Mutational analysis of a minibinder against a Pontibacter histidine kinase

The target is a histidine kinase from Pontibacter, possibly a single domain of it.

Target sequence: MELARLDFQQLRIKHFAFKSKVRSVLHGGNYDKGYFQSNNPVTQWFVSTGNVTYSNDTELEQLRRLHREFSYLADKVVEAYRSDLFDQAQIGFEKLIEISEMFLSRLSDLELKYS

Starting binder sequence: SAEEAAFIIPNLYLDYQYLVRKAAREGRRTGDYAAARREIARPRRDFLSYVRTVKTFFAKHPN

Here is the predicted structure of the unmutated complex.
């Protein structure tokens, strides 16, 4: 319904922002460890909205797993970049784009489910 | 904010460009150009939709 649509729209925007931030770091932007870890807005959405409103939804759990995979790879990509392994960081970021497409596809399926 | 949209949208475009190049490369490798055409059309549709979503969201939430 309207509330669910808002929840998933916010998640989508937070995911876009997070992915954009990873690319920014790979181009010399600031690395904010807190943003990538404890202050990550997508992680916080799952801890709050996901756990409260959509608990026990297996499709929501699949989305949470994809976010964890995305976050893990993002850390490795930034680590590679900061270690001057630029080709490795670029290849890793391309994989992030692919995981992001899976995340966004599942997010669209969830949005339809609750529509 | 307008700043957040201006930060996100160019990154969505670069992701779209990668997905198009990847699909074209797969089509050449497999020879299945119909599948490659579908794989190119989808990222374009998605990119346009995502840009609208971002612009609409930040128009409603300007802070």
């Amino acid at each position: 319904m309207e509330l669910a649509r808002l929840d998933f729209q916010q998640l989508r925007i937070k995911h876009f922002a997070f992915k954009s931030k990873v690319r920014s770091v790979l181009h010399g932007g600031n690395y904010d460890k807190g943003y990538f870890q404890s202050n990550n807005p997508v992680t916080q959405w799952f801890v709050s909205t996901g756990n409260v409103t959509y608990s026990n939804d297996t499709e929501l759990e699949q989305l949470r797993r994809l976010h964890r995979e995305f976050s893990y790879l993002a850390d490795k990509v930034v680590e590679a970049y900061r270690s001057d392994l630029f080709d490795q960081a670029q290849i890793g970021f391309e994989k992030l784009i692919e995981i992001s497409e899976m995340f966004l596809s599942r997010l669209s399926d969830l949005e339809l489910k609750y529509s | 904010s307008a700043e957040e949209a201006a930060f996100i949208i160019p990154n969505l475009y670069l992701d779209y460009q990668y997905l198009v190049r990847k699909a074209a490369r797969e089509g050449r490798r497999t020879g299945d150009y119909a599948a490659a055409r579908r794989e190119i059309a989808r990222p374009r549709r998605d990119f346009l939709s995502y840009v609208r979503t971002v612009k609409t969201f930040f128009a409603k939430h300007p802070n």

Every structure and binding outcome below is a prediction from a modeled interface, not a measurement.

(1) For I8E with K22R, predicted binding suffers greatly relative to the starting binder, which remains the baseline. In helix 1 of the binder, I8 rests against target F16 and A17, while K22 forms a salt bridge with target E98. The mutant cannot be placed reliably on the target. Arginine preserves the positive charge, so a glutamate on a nonpolar patch is the likelier cause, although the mutations are not tested separately.

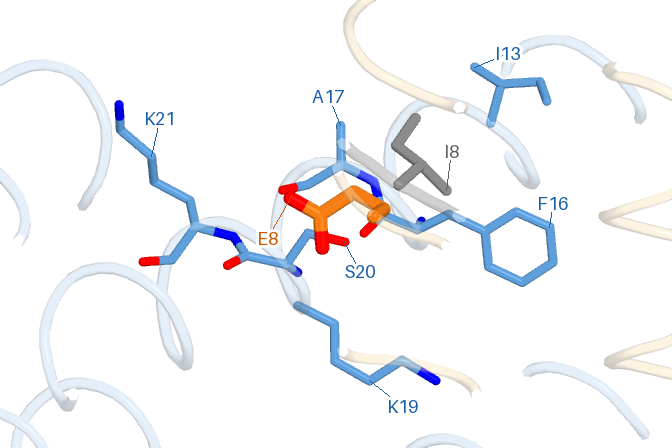
I8E laid onto the baseline pose near target F16 and A17, with the old side chain gray, the new one orange and target residues blue. Throughout, dashed lines are the polar contacts of just the one model drawn; some don't hold up in repeat predictions, and the text doesn't count them.

(2) The design with N11L, L14I, R42Q and Y50F is predicted to be a far worse binder than the baseline and has no dependable bound structure. Binder N11 and L14 originally meet target R23, N11 through a hydrogen bond that a leucine side chain cannot make. In helix 2, binder Y50 covers target F16 and L104, and R42 only grazes target S105. Disruption around R23 is a plausible explanation.

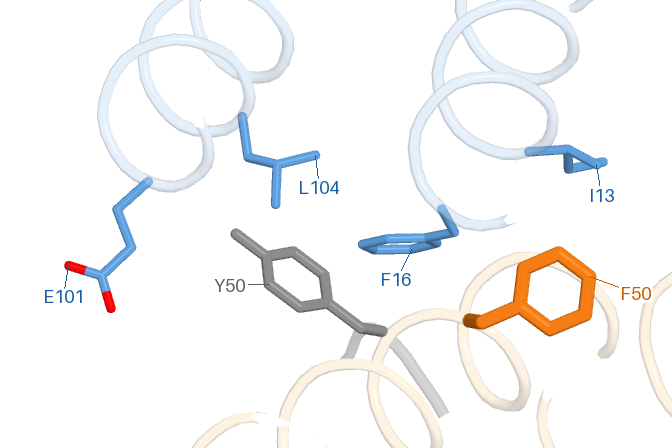
Y50F beside target F16, E101 and L104.

(3) Introduced into the baseline, I8L, L14Q, Y50S and T53S produce a large loss in computed binding. Binder L8 keeps the isoleucine's partners, Q14 adds a hydrogen bond to target R23, and position 53 stays marginal. S50 reaches target F16 but no longer L104. Elsewhere, binder F7 leaves target K21 and S24, and N11 loses its packing against R23. Thinner packing overall may contribute, but no single mutation can be blamed.

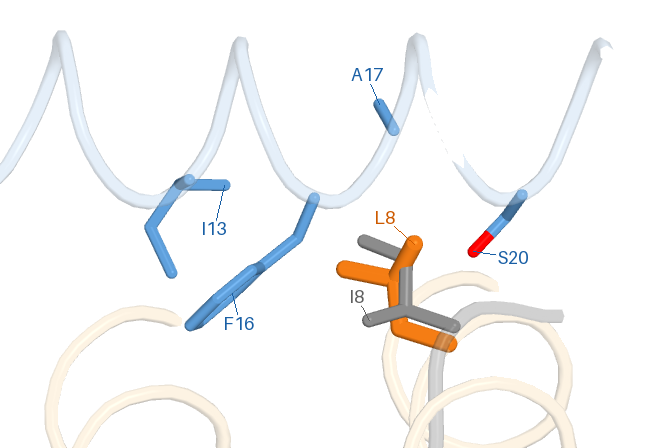
I8L beside target F16 and A17.

(4) The binder with I8W, Y18L, L19P and V54I is a much weaker predicted hit than the baseline, and its placement is uncertain. Binder Y18 and L19 normally share target I97, with Y18 also hydrogen bonding to target E98, while binder I8 and V54 share target F16. Proline probably distorts helix 1, and tryptophan may be too bulky for position 8.

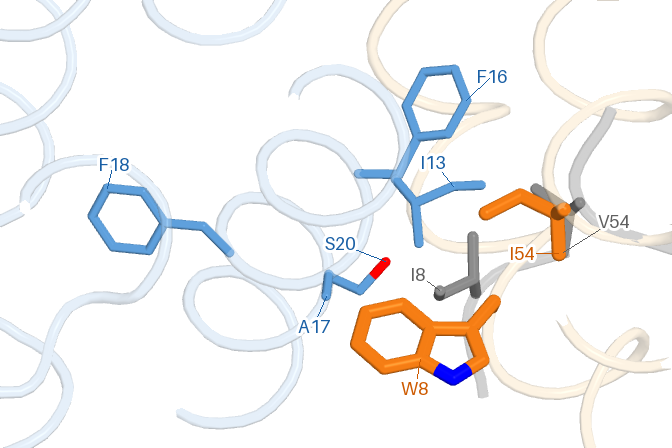
I8W and V54I laid onto the baseline pose near target I13, F16 and A17.

(5) The outcome of I8L, P10R, Y18F and D46N is a gain in predicted binding, and this design becomes the baseline. Binder D46, in helix 2, sat near the similarly negative target E101. Neutral N46 hydrogen bonds to that glutamate, and binder Y50 now packs against it and hydrogen bonds to it too. Relief of repulsion is a reasonable inference, though D46N is not isolated. L8 retains target F16 and A17, R10 makes no lasting contact, and F18 retains target E94 and I97 without the bond to E98. Binder T53 gains target R12, while F7 loses target K21 and S24 and F58 loses target I13.

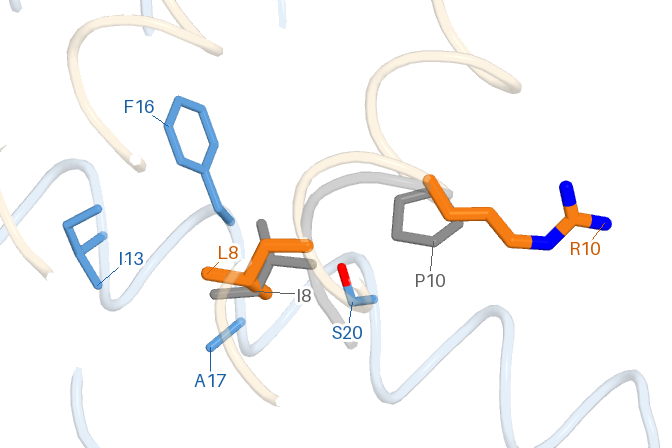
I8L and P10R with target I13, F16, A17 and S20.

(6) With F7T, N11G, L12Y and L14N, the binder is predicted to hold the target far less tightly, and no clear binding mode emerges. In the baseline, these helix 1 residues cover target F16, S20 and R23. Glycine removes the side chain that hydrogen bonds to R23 and tends to destabilize helices, while tyrosine may crowd F16. Either could contribute.

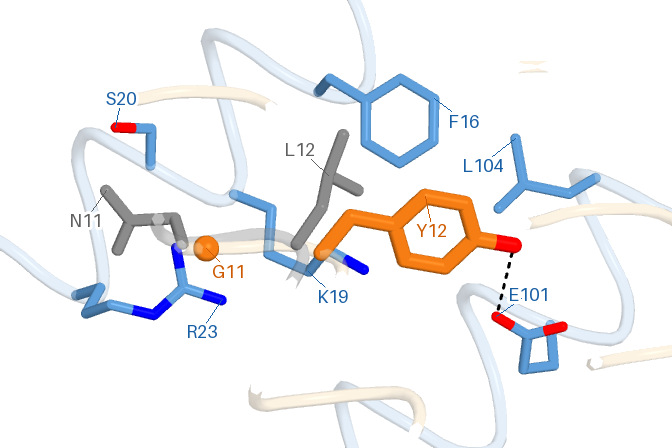
L12Y and N11G near target F16, S20 and R23.

(7) For L8I, N11S, T53I and F57Y, modeled binding is essentially unaffected, and the baseline stands. Binder S11 still touches target S20 and hydrogen bonds to R23, now through the backbone as well, suggesting that a small polar residue suffices. I8, I53 and Y57 keep their predecessors' partners. Binder F7 and F58 regain target S24 and I13, respectively, perhaps offsetting the separation of Y50 from target E101.

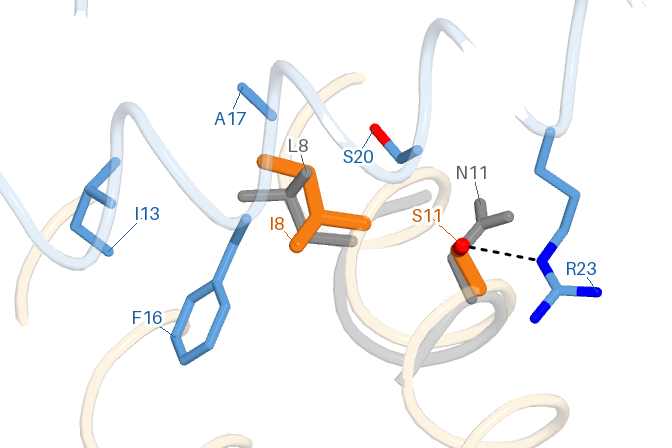
L8I and N11S near target F16, A17, S20 and R23.

(8) The design with L8F and D15E is computed to be a much worse binder than the baseline and cannot be positioned with confidence. Binder D15, in helix 1, forms salt bridges with target K19 and R23 and lies against I97. Glutamate keeps the charge, but its extra length may misalign that network. Phenylalanine may also overfill the space beside target F16 and A17.

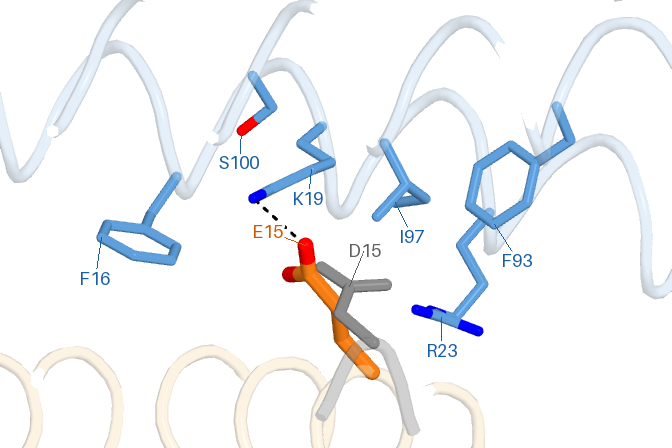
D15E among target K19, R23 and I97.

(9) Introduced into the baseline, F7A, F18Y, L19I and Y50G produce no net change in predicted binding and are not retained. Binder A7 leaves target S20, and G50 gives up target E101 and L104 while only brushing F16. Y18 restores the hydrogen bond to target E98, and I19 keeps target I97 and E101. Binder N46 now reaches L104, and R42 meets target S105, although near the like charge of R106. These gains may compensate for the missing aromatic rings, neither of which appears indispensable.

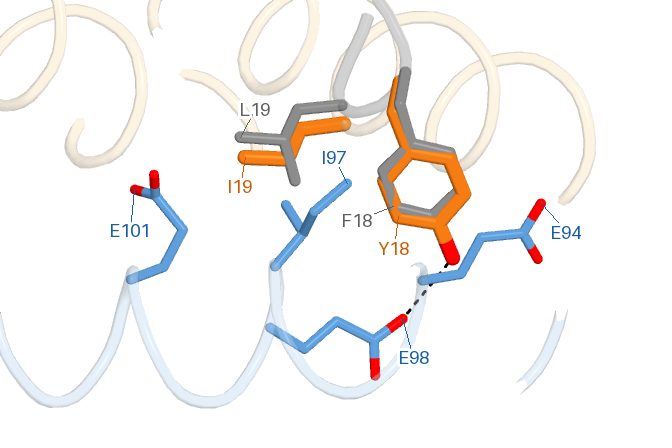
F18Y and L19I facing target E94, I97, E98 and E101.

(10) The outcome of T56V and F57W is no real change in computed binding, so the baseline is kept. Near the end of helix 2, binder F57 contacts target I13, whereas W57 also spans L6, Q9 and Q10. V56 loses a marginal contact with Q9. Binder K22 adds packing against target E98, and F58 against I13. The contacts do not explain why this broader footprint brings no gain.

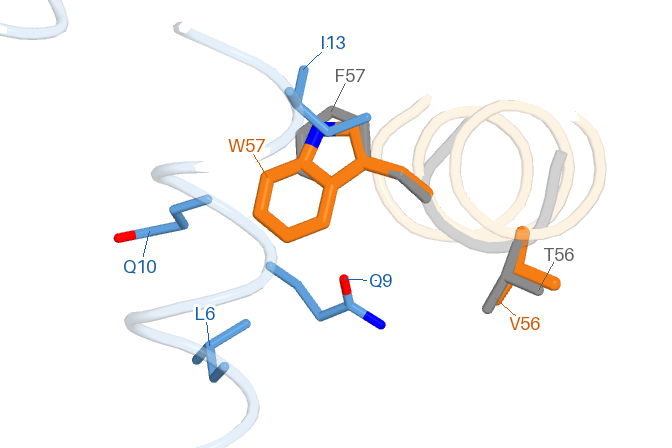
F57W and T56V near target L6, Q9, Q10 and I13.

(11) The binder with L14F, L19I, N46Y and K60E is a far weaker predicted hit than the baseline. Binder F14 still meets target R23, and E60 removes a like-charge pairing with target R5. The losses cluster at target E101: I19 no longer reaches it, Y46 lacks the asparagine's hydrogen bond, and binder Y50 stops packing against it. Because L19I is tolerated in design 9, the bulky Y46 is a plausible source of this disturbance.

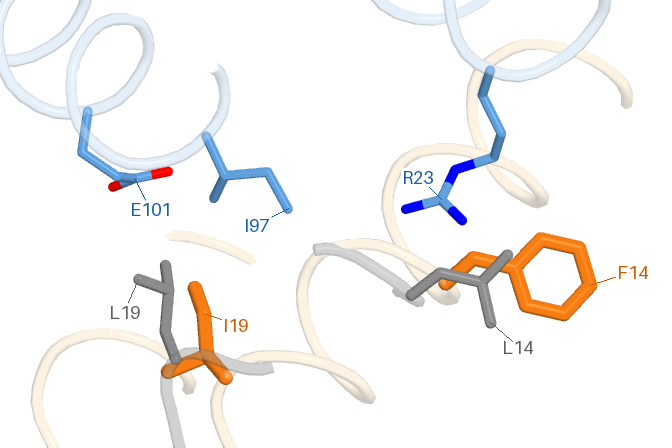
L19I and L14F with target R23, I97 and E101.

(12) With F7L and L12R, the binder is expected to bind much less tightly, and the modeled complex is unreliable. In the baseline, binder F7 touches target S20 and L12 lies against target F16. Position 7 accepts alanine in design 9, so the stronger suspect is the charged arginine placed against an aromatic, nonpolar surface.

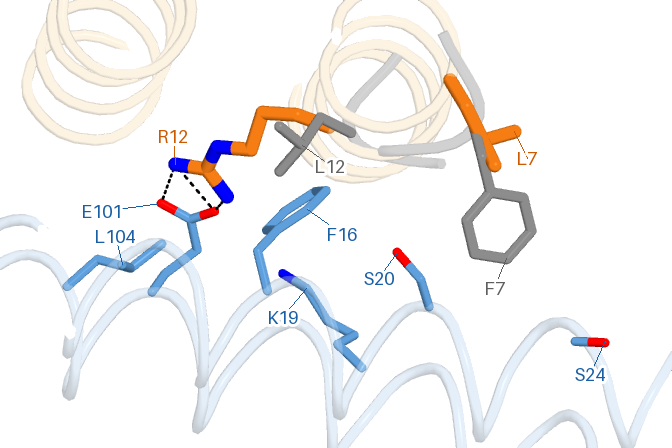
L12R and F7L near target F16, K19 and S20.

(13) For P43I with F57W, predicted binding improves, and both mutations enter the baseline. Binder W57 extends from target I13 to Q9 and Q10, while K22 and F58 gain the same packing as in design 10. Binder N46 loses its hydrogen bond to target E101, and I43 makes no persistent target contact. Since F57W brings no gain alongside T56V, replacing the proline may help by stabilizing helix 2, but P43I is not tested alone.

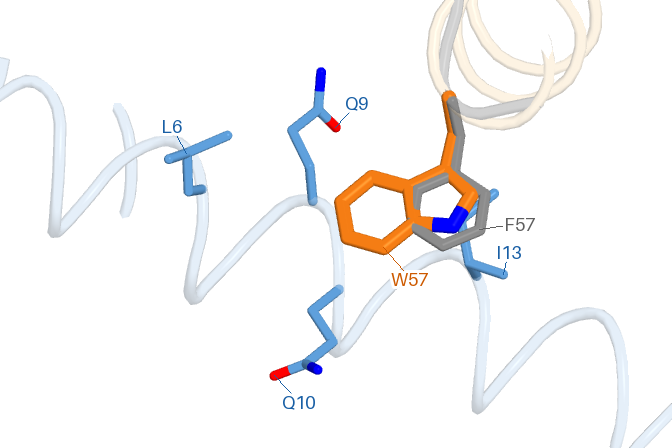
F57W beside target Q9, Q10 and I13.

(14) The design with L8I, N11L, F18G and Y50D is predicted to be a far worse binder than the baseline, with no well-defined position on the target. L11 cannot reproduce the asparagine's side-chain hydrogen bond to target R23, and G18 removes the ring that covered target E94 and I97. D50 replaces the ring lying on target F16, E101 and L104. L8I is tolerated in design 7, but this design cannot distinguish among the others.

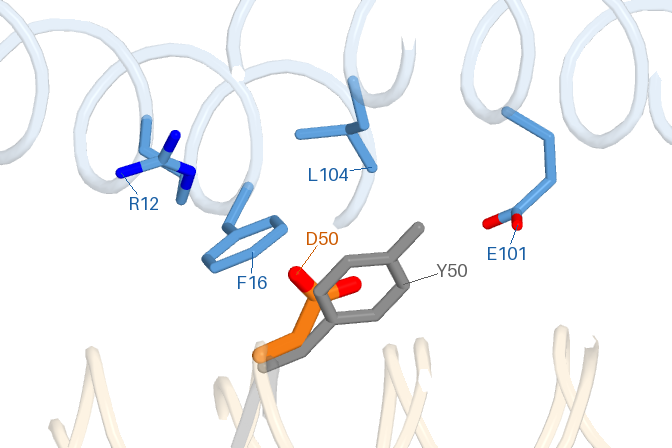
Y50D laid onto the baseline pose near target R12, F16, E101 and L104.

(15) Introduced into the baseline, L8E, F18L, N46S and F58G produce a large loss in modeled binding. The binder shifts: E8 trades target A17 for I13, L18 trades target I97 for F93, and G58 leaves I13. Binder N11 detaches from target S20 and R23. A hydrogen bond from S46 to target E101 and new packing by binder F7 and K22 do not compensate. As in design 1, glutamate seems poorly suited to the nonpolar site at position 8.

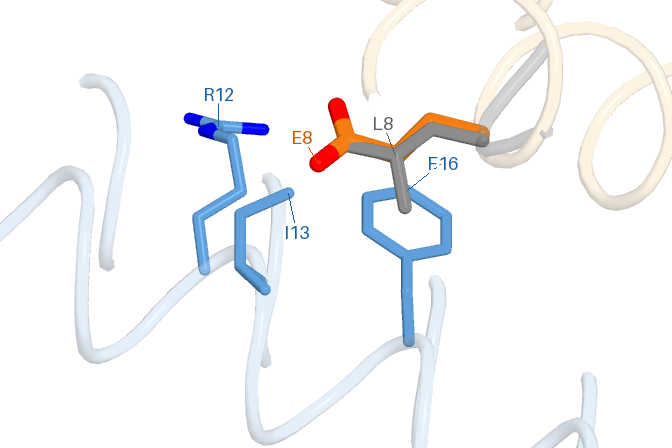
L8E near target R12, I13 and F16, with the baseline binder laid onto the new pose.

(16) The binder with D15Y and Y50K is a much weaker computed hit than the baseline and yields no trustworthy complex. Tyrosine at position 15 cannot form the salt bridges with target K19 and R23, and it needs much more room. Lysine at position 50 removes aromatic packing, but even glycine is accommodated there in design 9, which points toward D15Y as the main cause.

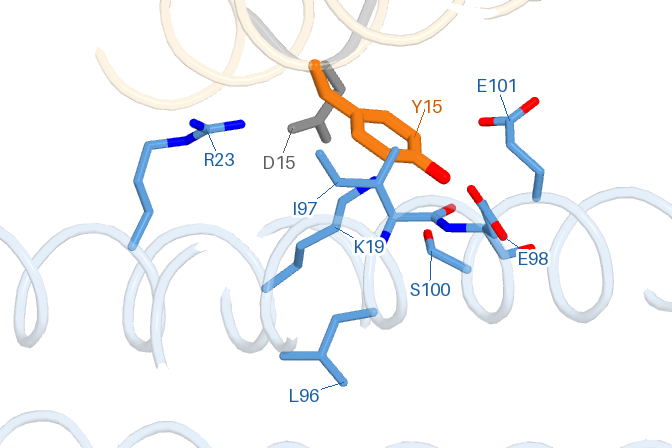
D15Y laid onto the baseline pose near target K19, R23 and I97.

(17) The outcome of E4K, L8I, Y50D and H61F is no real change in predicted binding, and none is carried forward. Binder K4, in helix 1, and F61, in the terminal loop, make no sustained target contact, while I8 keeps target F16 and A17. D50 loses target E101 and L104 but retains F16 and forms a salt bridge with target R12, which may balance the exchange. Binder F7 gains target S24, and T53 loses R12. This tolerance of Y50D implicates N11L or F18G in the result of design 14.

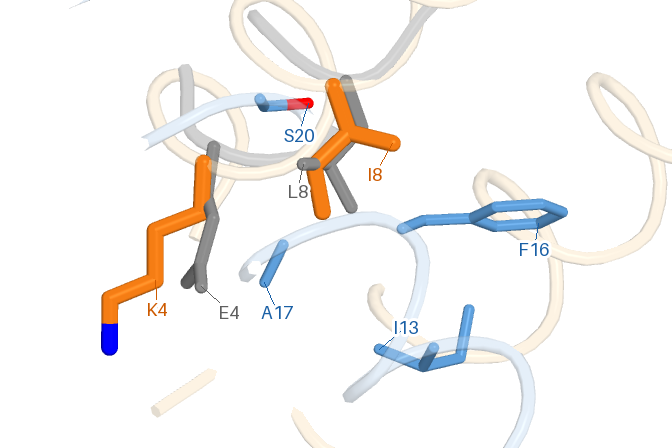
L8I and E4K with target I13, F16, A17 and S20.

Design 13 is the best overall and is predicted to bind far better than the starting binder, with a confidently modeled interface. It carries I8L, P10R, Y18F, P43I, D46N and F57W.

Final binder sequence: SAEEAAFLIRNLYLDYQFLVRKAAREGRRTGDYAAARREIARIRRNFLSYVRTVKTWFAKHPN

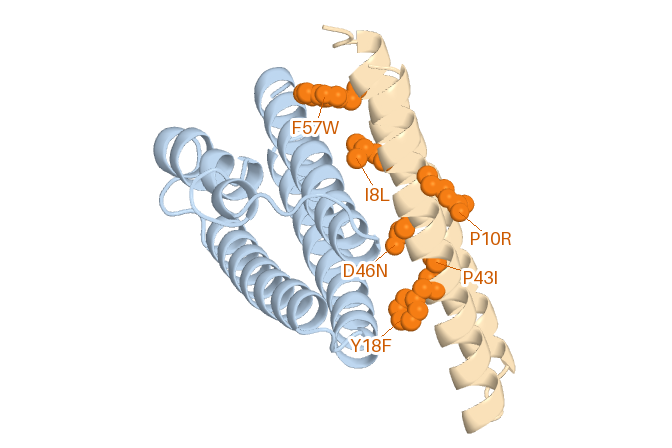
The final complex, with the target pale blue, the binder pale orange and side chains that differ from the start as orange spheres.

The predictions favor a binder that covers target I13, F16, A17 and I97 with nonpolar side chains and complements the surrounding charges. Because every design combines mutations, individual preferences are inferred. On helix 1, the favored residues are leucine or isoleucine at position 8 and leucine at 12 against target F16, asparagine or serine at 11 and leucine at 14 against target R23, and aspartate at 15 between target K19 and R23. An aromatic ring at 18 and an aliphatic residue at 19 cover target I97, while lysine at 22 pairs with target E98.

On helix 2, the predictions favor binder V54, W57 and F58 around target I13, a compact neutral residue at 46 near target E101, and isoleucine over proline at 43. Binder positions 7 and 50 are more permissive, at least when other contacts form. The changes to avoid, judging by the large predicted losses they accompany, are charged or aromatic residues at 8 and 12, replacement of D15, loss of the polar side chain at 11 or the ring at 18, a bulky residue at 46, and proline at 19.